Q: The target is a co-chaperone DjlA N-terminal domain-containing protein from Flammeovirga, possibly just one domain of it: MNTLPKDLTILETFNFSADEKLSILRFSNMIAAADGKVHKGEITFMVDLIENLKLPISAPLEANNLSFDDVASTIKKMTINKKVLAFEIFKSMIESDNEVHEKEVKIFHKLRMMIDPKKNLNI

The starting binder is a nanobody: QVQLVESGGGLVQAGGSLRLSCAASGITISNFGMAWYRQDPGKQRALVARIRTDGNTIYDDSVKGRFTISRDNAKNTVHLQMNSLKPEDTAVYYCNAFTFRGGISYWGQGTQVTVSS

Here is the predicted structure of the unmutated complex.
């Protein structure tokens, strides 16, 4: 792919703010940690996510300061297109090791109900 | 060998329609989010529309209501129906396949769309 910019990704085209990126990273980590164990596929997904968001390797430390409510508040303010993409990321994290874990689905649905209580966005 | 091959571009008068097609080989598109991007001279590629593996869609605000992205997983194709075309829609359009699992991205070679007044 010699004719393509090497750093072009779908995530760059949405111009997520720094706070939005950290909230996406934080919630992805909350999914990964939901059952008290972080699985190998989830670790790989987190590393790839940091790269695709163009975040420094220290970003998980900064994101760790965000509560669930901080994350929800930031995501609620996103445009519809950003919300749809963010929830694609979260679903992909849940599926990252080819197993769907109950506690991960539970925290995912908790956020979805806060963001889209009327289920209008099909996220 | 992964290939994404765009077709359906060309010259059309303002107010007209075009249907872009993207045929994929070497991948099964059901595992990928599929998208159309546009590129203007001297600019970075910009997202026009994306369709998730579950069928949910994202559109740039400038094309909402005029363009429709669709996927046919059985035929391994993606389409962009472009209606009510405007001169500012003139660009090279690229098909893209992307999955967050591993950050894998594939691009087509592009098809020119030219909208004349």
């Amino acid at each position: 792919m010699n004719t393509l910019p090497k750093d072009l990704t779908i995530l760059e085209t949405f111009n997520f703010s720094a706070d939005e990126k950290l909230s996406i990273l934080r919630f992805s980590n909350m999914i990964a940690a939901a059952d008290g164990k972080v699985h190998k596929g989830e670790i790989t997904f987190m590393v790839d996510l940091i790269e695709n968001l163009k975040l420094p390797i220290s970003a998980p430390l900064e994101a760790n300061n965000l509560s669930f409510d901080d994350v929800a508040s930031t995501i609620k303010k996103m445009t519809i297109n950003k919300k749809v993409l963010a929830f694609e990321i979260f679903k992909s994290m849940i599926e990252s090791d080819n197993e769907v874990h109950e506690k991960e689905v539970k925290i995912f649905h908790k956020l979805r109900m806060m963001i889209d209580p009327k289920k209008n966005l099909n996220i | 060998q992964v290939q994404l091959v765009e077709s359906g571009g060309g010259l059309v008068q303002a107010g007209g329609s075009l249907r872009l097609s993207c045929a994929a080989s070497g991948i099964t598109i059901s595992n990928f989010g599929m998208a159309w991007y546009r590129q203007d001279p001297g600019k970075q590629r910009a997202l026009v529309a994306r369709i998730r593996t579950d069928g949910n869609t994202i559109y740039d605000d400038s094309v909402k209501g005029r363009f429709t992205i669709s996927r046919d997983n059985a035929k391994n194709t993606v389409h962009l129906q472009m209606n009510s075309l405007k001169p500012e829609d003139t660009a090279v359009y690229y098909c893209n396949a992307f999955t967050f699992r591993g950050g894998i991205s594939y691009w087509g070679q592009g098809t020119q769309v030219t909208v004349s007044s």

How does it sit?

A: All structures and binding effects here are computed, not measured. Numbering runs sequentially along each chain, without an antibody scheme.

In the binder's CDR3 loop, F100 nestles among target I10, L11, F45, L85, E88 and I89. In CDR2, I58 rests against target F14, N81, V84 and L85, while binder R50 and D54 form salt bridges with target E88 and K91, respectively. This design is the first template, the running best from which each candidate is made.

Q: What do binder mutations I58Q and Y106R do?

A: They are expected to reduce affinity sharply. No reliable pose emerges. Glutamine brings a polar amide to I58's largely hydrophobic patch, a plausible cost, though Y106R may contribute despite Y106 having no stable contact.

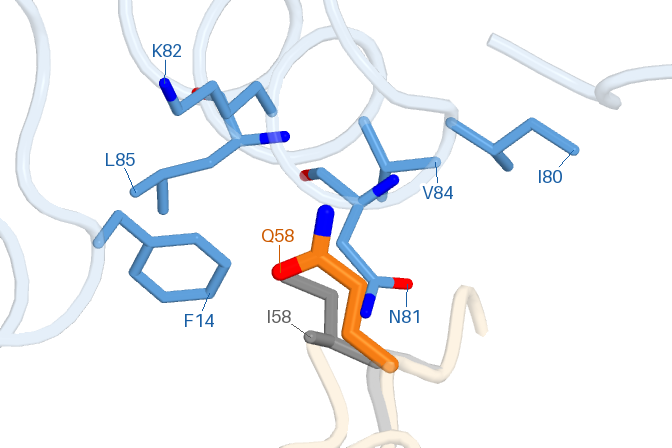
I58Q overlaid on the template's pose near target F14, N81, V84 and L85, with the old side chain gray, the new one orange and target residues blue. Throughout, dashed lines are the polar contacts of just the one model drawn; the text goes by what most predictions agree on, which may be fewer bonds.

Q: And I58V with T99D?

A: Binding is predicted to diminish greatly, with no dependable placement. Valine may reach target F14 and L85 less well than isoleucine, while aspartate adds charge where binder T99 has no steady partner.

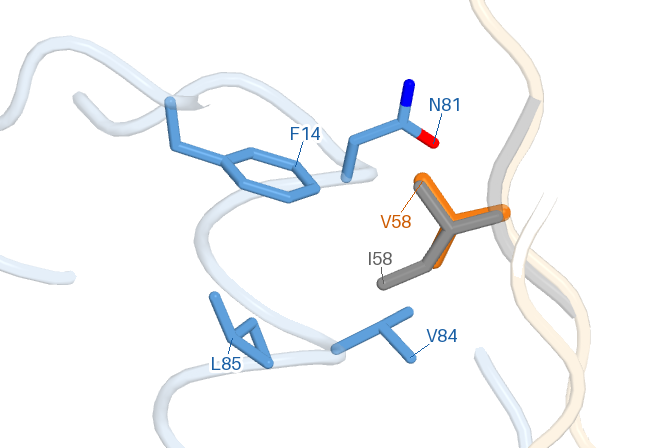
I58V on the template's pose, beside target F14, N81, V84 and L85.

Q: What about T57H and Y59E?

A: A large reduction in affinity is expected. In the template, T57 grazes target V84, and Y59 hydrogen-bonds through its backbone to target N81. Those contacts don't explain the loss, and the candidate's pose is uncertain.

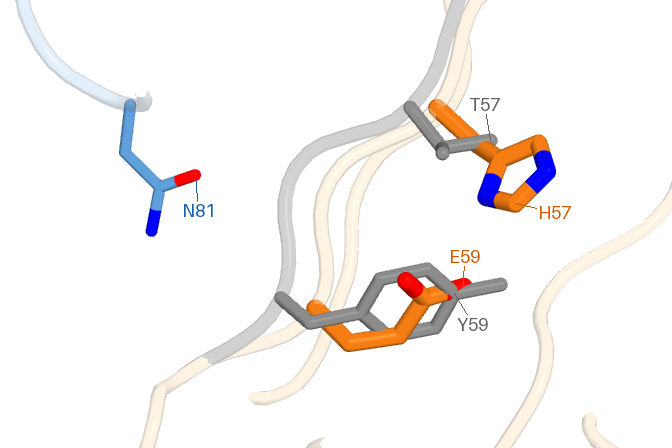
T57H and Y59E on the template's pose, with target N81.

Q: How does N56D with T57S fare?

A: It is predicted to diminish binding severely. Binder N56 hydrogen-bonds to the backbone of target L121 and N122. Aspartate lacks asparagine's donor group, which might matter, but there is no trustworthy pose to inspect.

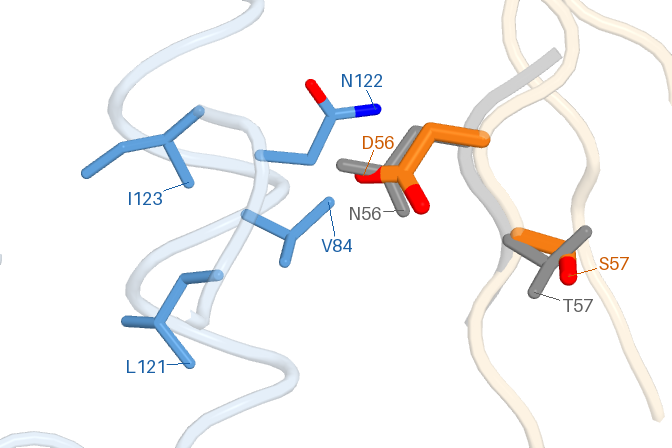
N56D and T57S on the template's pose, near target V84, L121 and N122.

Q: Suppose R50K is paired with F100M?

A: That pair is expected to reduce affinity greatly, leaving the pose unresolved. Lysine keeps the charge but may not reproduce arginine's bridge to target E88. Flexible methionine may fill the pocket around target F45 less well than a flat ring.

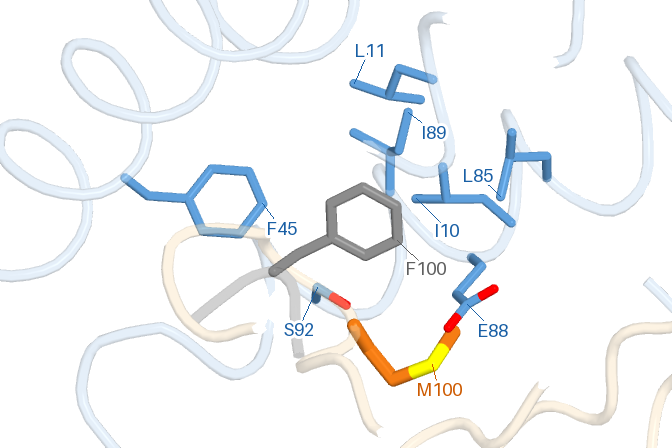
F100M on the template's pose, among target I10, L11, F45 and I89.

Q: What follows from G103Y and Y106N?

A: Much diminished binding is predicted, without a clear pose. Binder G103 skims target D48 and N52, so tyrosine might crowd them or restrict the loop. Its effect can't be separated from that of Y106N.

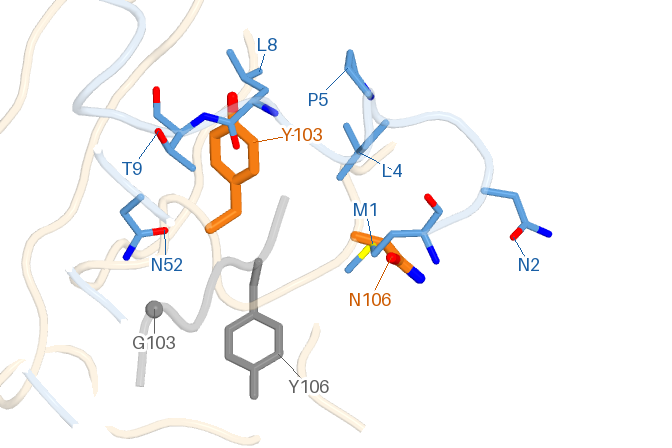
G103Y and Y106N on the template's pose, near target L4, L8, T9 and N52.

Q: And R50K with R52W?

A: This candidate is expected to reduce affinity steeply and has no convincing placement. Both binder arginines touch target E88, and R52 also hydrogen-bonds to the backbone of target V84. An altered salt bridge or tryptophan's bulk could be responsible.

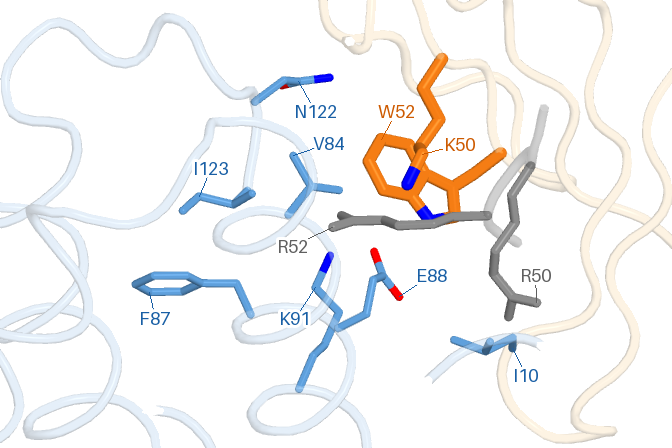
R52W and R50K with target I10, V84, E88 and K91.

Q: What about R52A and T57W?

A: They are predicted to boost binding, and the candidate becomes the template. Binder A52 still touches target E88, while W57 only brushes target V84 and N122. Arginine's hydrogen bond disappears, as do contacts from binder Y37 to target T13 and binder N56 to target L121. However, a positive charge beside target K91 goes too. Relieved repulsion may outweigh the losses, though neither mutation is tested alone.

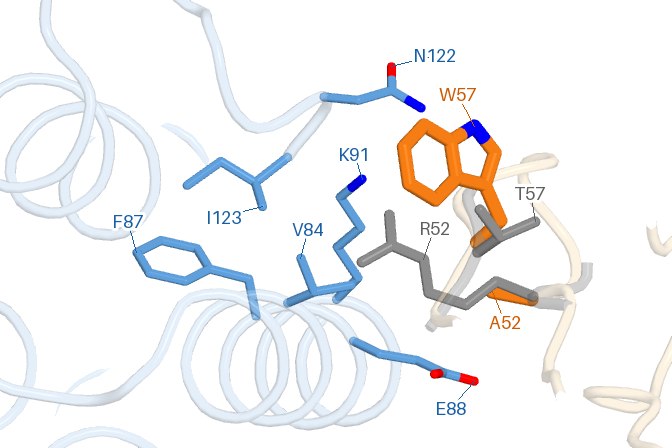
R52A and T57W with target V84, E88, K91 and N122.

Q: How do F98Y and G102A fare?

A: Enhanced affinity is expected, so both join the template. Binder Y98 keeps the ring's contact with target I10 and adds packing and a hydrogen bond to target E88. Tyrosine plausibly suits this boundary between hydrophobic surface and charge. Binder A102 loses glycine's backbone hydrogen bond to target D48 and only grazes target D48 and N52. The contacts point toward tyrosine, but the gain belongs to the pair.

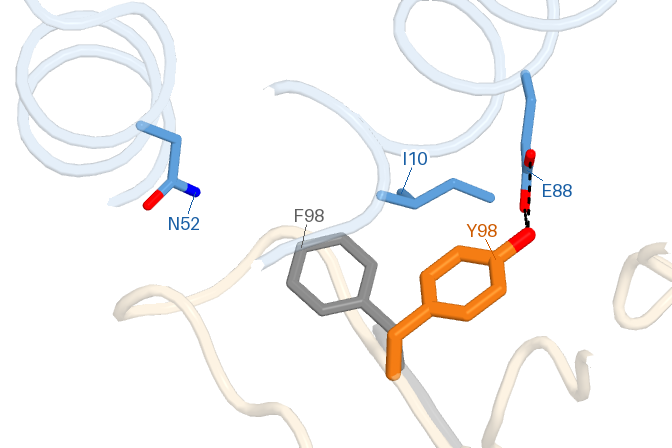
F98Y with target I10, N52 and E88.

Q: What happens with R50G and Y59K?

A: They are predicted to diminish binding sharply. Glycine gives up R50's contacts with target I10 and E88, and the nanobody sits differently. Binder K59 now meets target T44 and forms a salt bridge with target D48, which apparently doesn't compensate.

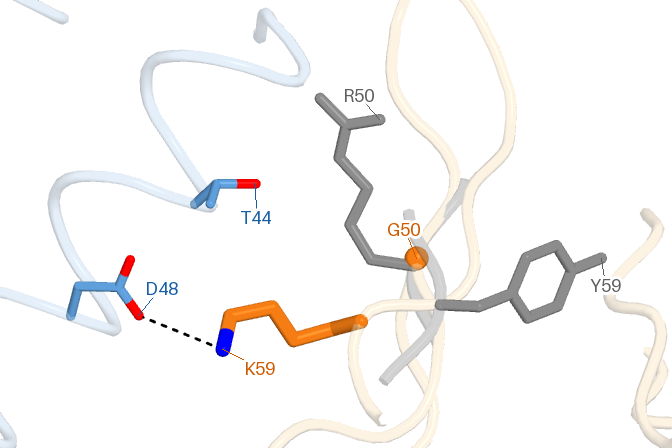
R50G and Y59K with target T44 and D48, the template overlaid on the candidate's pose.

Q: And Y59R with Y98G?

A: Expect greatly reduced affinity, with no reliable pose. Glycine removes the ring and hydroxyl that engage target I10 and E88, a likely cost, although the new arginine may also matter.

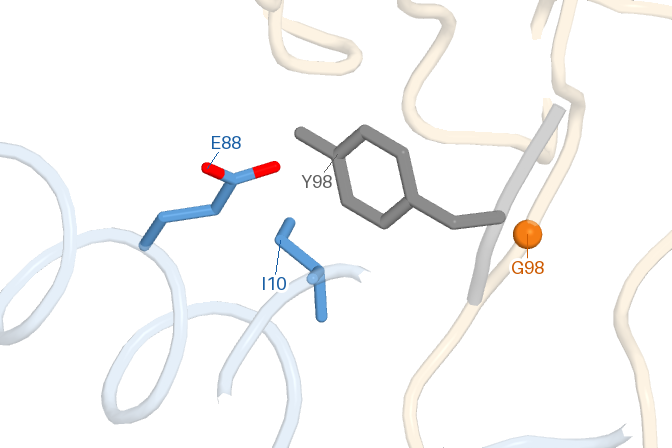
Y98G with target I10 and E88.

Q: What do F100P and R101K do?

A: Binding is predicted to diminish severely, and placement is uncertain. In this template, F100 fills its pocket and makes a backbone hydrogen bond to target N52. Proline lacks both the aromatic ring and a backbone NH, so it could disturb either interaction. Binder R101 has only glancing contacts to lose.

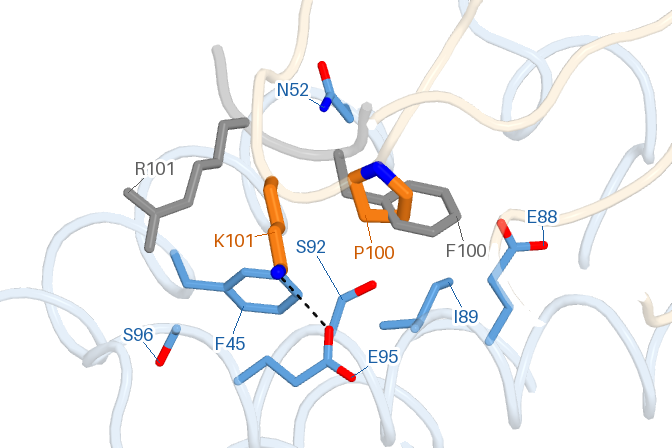
F100P and R101K with target F45, N52, I89 and S96.

Q: How about I58V and F100Y?

A: They are expected to reduce affinity greatly, again without a settled pose. A hydroxyl may be unwelcome among target L11, F45 and I89. Yet I58V also appears in an earlier losing pair, so tyrosine can't take sole blame.

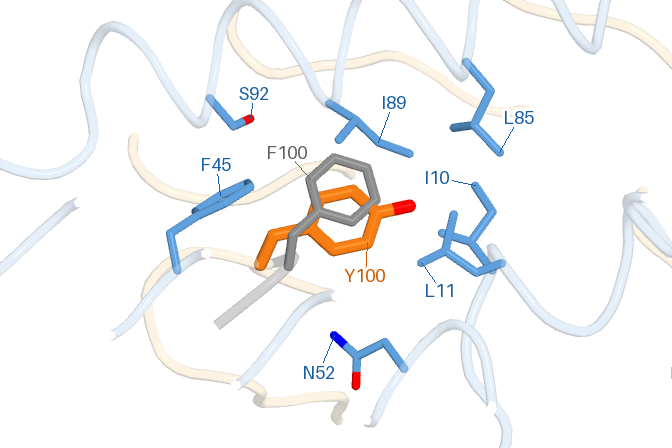
F100Y on the template's pose, among target L11, F45, L85 and I89.

Q: And A52K with G103F?

A: This pair is predicted to diminish binding substantially. Binder F103 gains packing against target L11, F45, D48, L49 and N52, and binder K52 hydrogen-bonds to the backbone of target N122. But the pose shifts, and binder R50, D54 and N56 lose their respective contacts with target I10, K91 and N122. The new contacts seem to come at the expense of established ones.

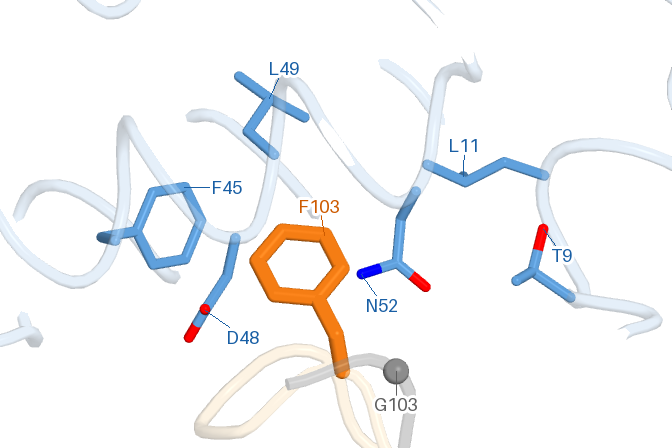
G103F with target L11, F45, D48, L49 and N52.

Q: What comes of A52D and R101V?

A: A steep reduction in affinity is expected, with the pose unresolved. Aspartate would put a negative charge where alanine touches target E88, suggesting repulsion. Valine also removes a positive charge near target D48.

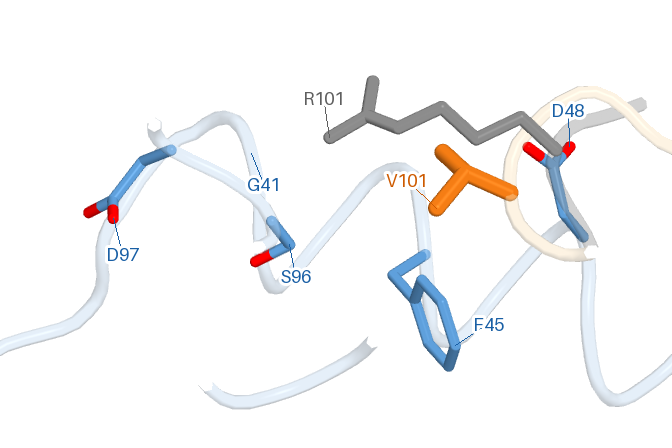
R101V on the template's pose, near target F45, D48 and S96.

Q: What about Y59G and A102V?

A: Together they are predicted to boost binding, and both enter the template. Binder V102 rests against target D48 and E51, where alanine makes little contact, while G59 loses the backbone hydrogen bond to target N81. Elsewhere, binder Y37 gains a hydrogen bond to target T13, binder R50 gains hydrogen bonds to target N81, and binder I58 leaves target F14. Valine's extra surface, glycine's flexibility or both may let the interface resettle.

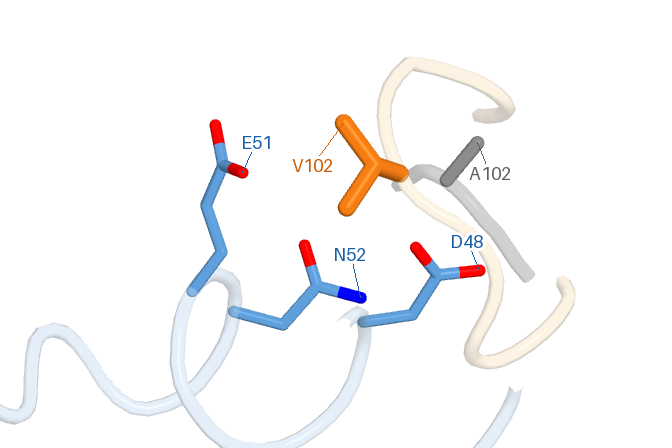
A102V with target D48, E51 and N52.

Q: How does I58L with F100N fare?

A: It is expected to reduce affinity sharply, and no dependable pose forms. Small, polar asparagine seems a poor match for F100's hydrophobic pocket. Leucine also changes the shape presented to target I80, N81 and V84.

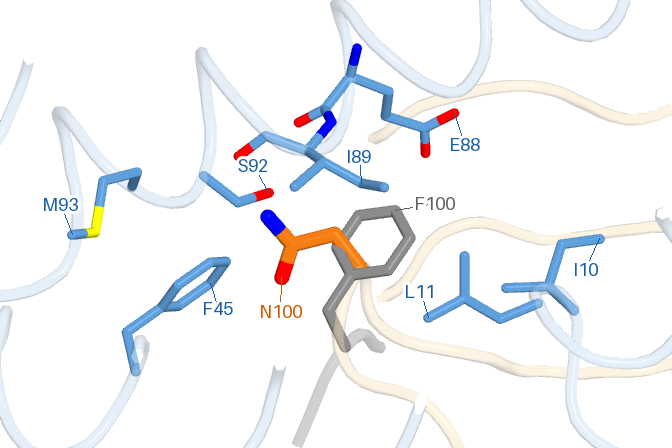
F100N on the template's pose, among target I10, L11, F45 and I89.

Q: And A52R with F100V?

A: Greatly diminished binding is predicted, with uncertain placement. Arginine may restore the repulsion near target K91, while valine, though hydrophobic, probably can't reach as deeply as phenylalanine.

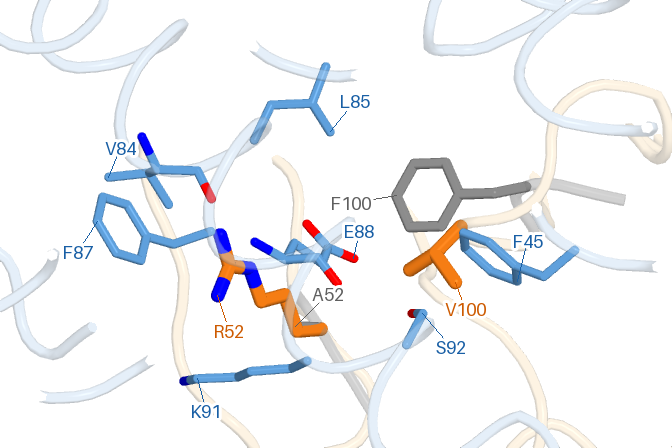
F100V and A52R on the template's pose, near target F45, L85, E88 and K91.

Q: What about Y98N with F100V?

A: These mutations are expected to reduce affinity severely, without a clear pose. They remove two rings that lie against target I10 and E88, probably leaving that region underfilled.

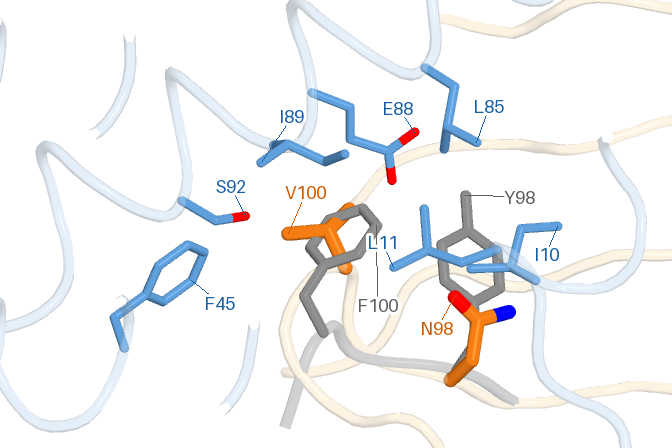
F100V and Y98N on the template's pose, near target I10, F45, E88 and I89.

Q: Which design comes out best overall?

A: The template carrying R52A, T57W, Y59G, F98Y and G102V, the last reached by way of alanine. It is expected to enhance affinity greatly over the start, and its interface is predicted with confidence.

Its sequence is: QVQLVESGGGLVQAGGSLRLSCAASGITISNFGMAWYRQDPGKQRALVARIATDGNWIGDDSVKGRFTISRDNAKNTVHLQMNSLKPEDTAVYYCNAYTFRVGISYWGQGTQVTVSS

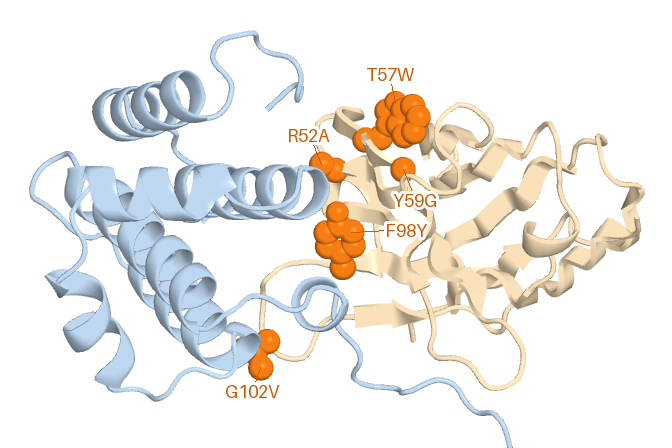
The final complex, with the target pale blue, the binder pale orange and side chains that differ from the start as orange spheres.

Q: What does this target want from a binder?

A: The predictions favor a hydrophobic core with well-matched polar edges. Binder F100 fills the pocket around target L11, F45, L85 and I89, binder Y98 spans target I10 and E88, and binder I58 covers target I80, N81 and V84. Around them, binder R50, D54 and R101 form salt bridges with target E88, K91 and D48, respectively, and binder N56 hydrogen-bonds to the backbone of target N122. The favored binder also has small residues at 52 and 59 and valine at 102.

The predictions argue against replacing binder F100, I58 or R50 even conservatively, removing the ring at 98, placing charge or bulk at 52, or putting an aromatic residue at 103. Since every candidate carries two mutations, each of these single-position lessons remains an inference.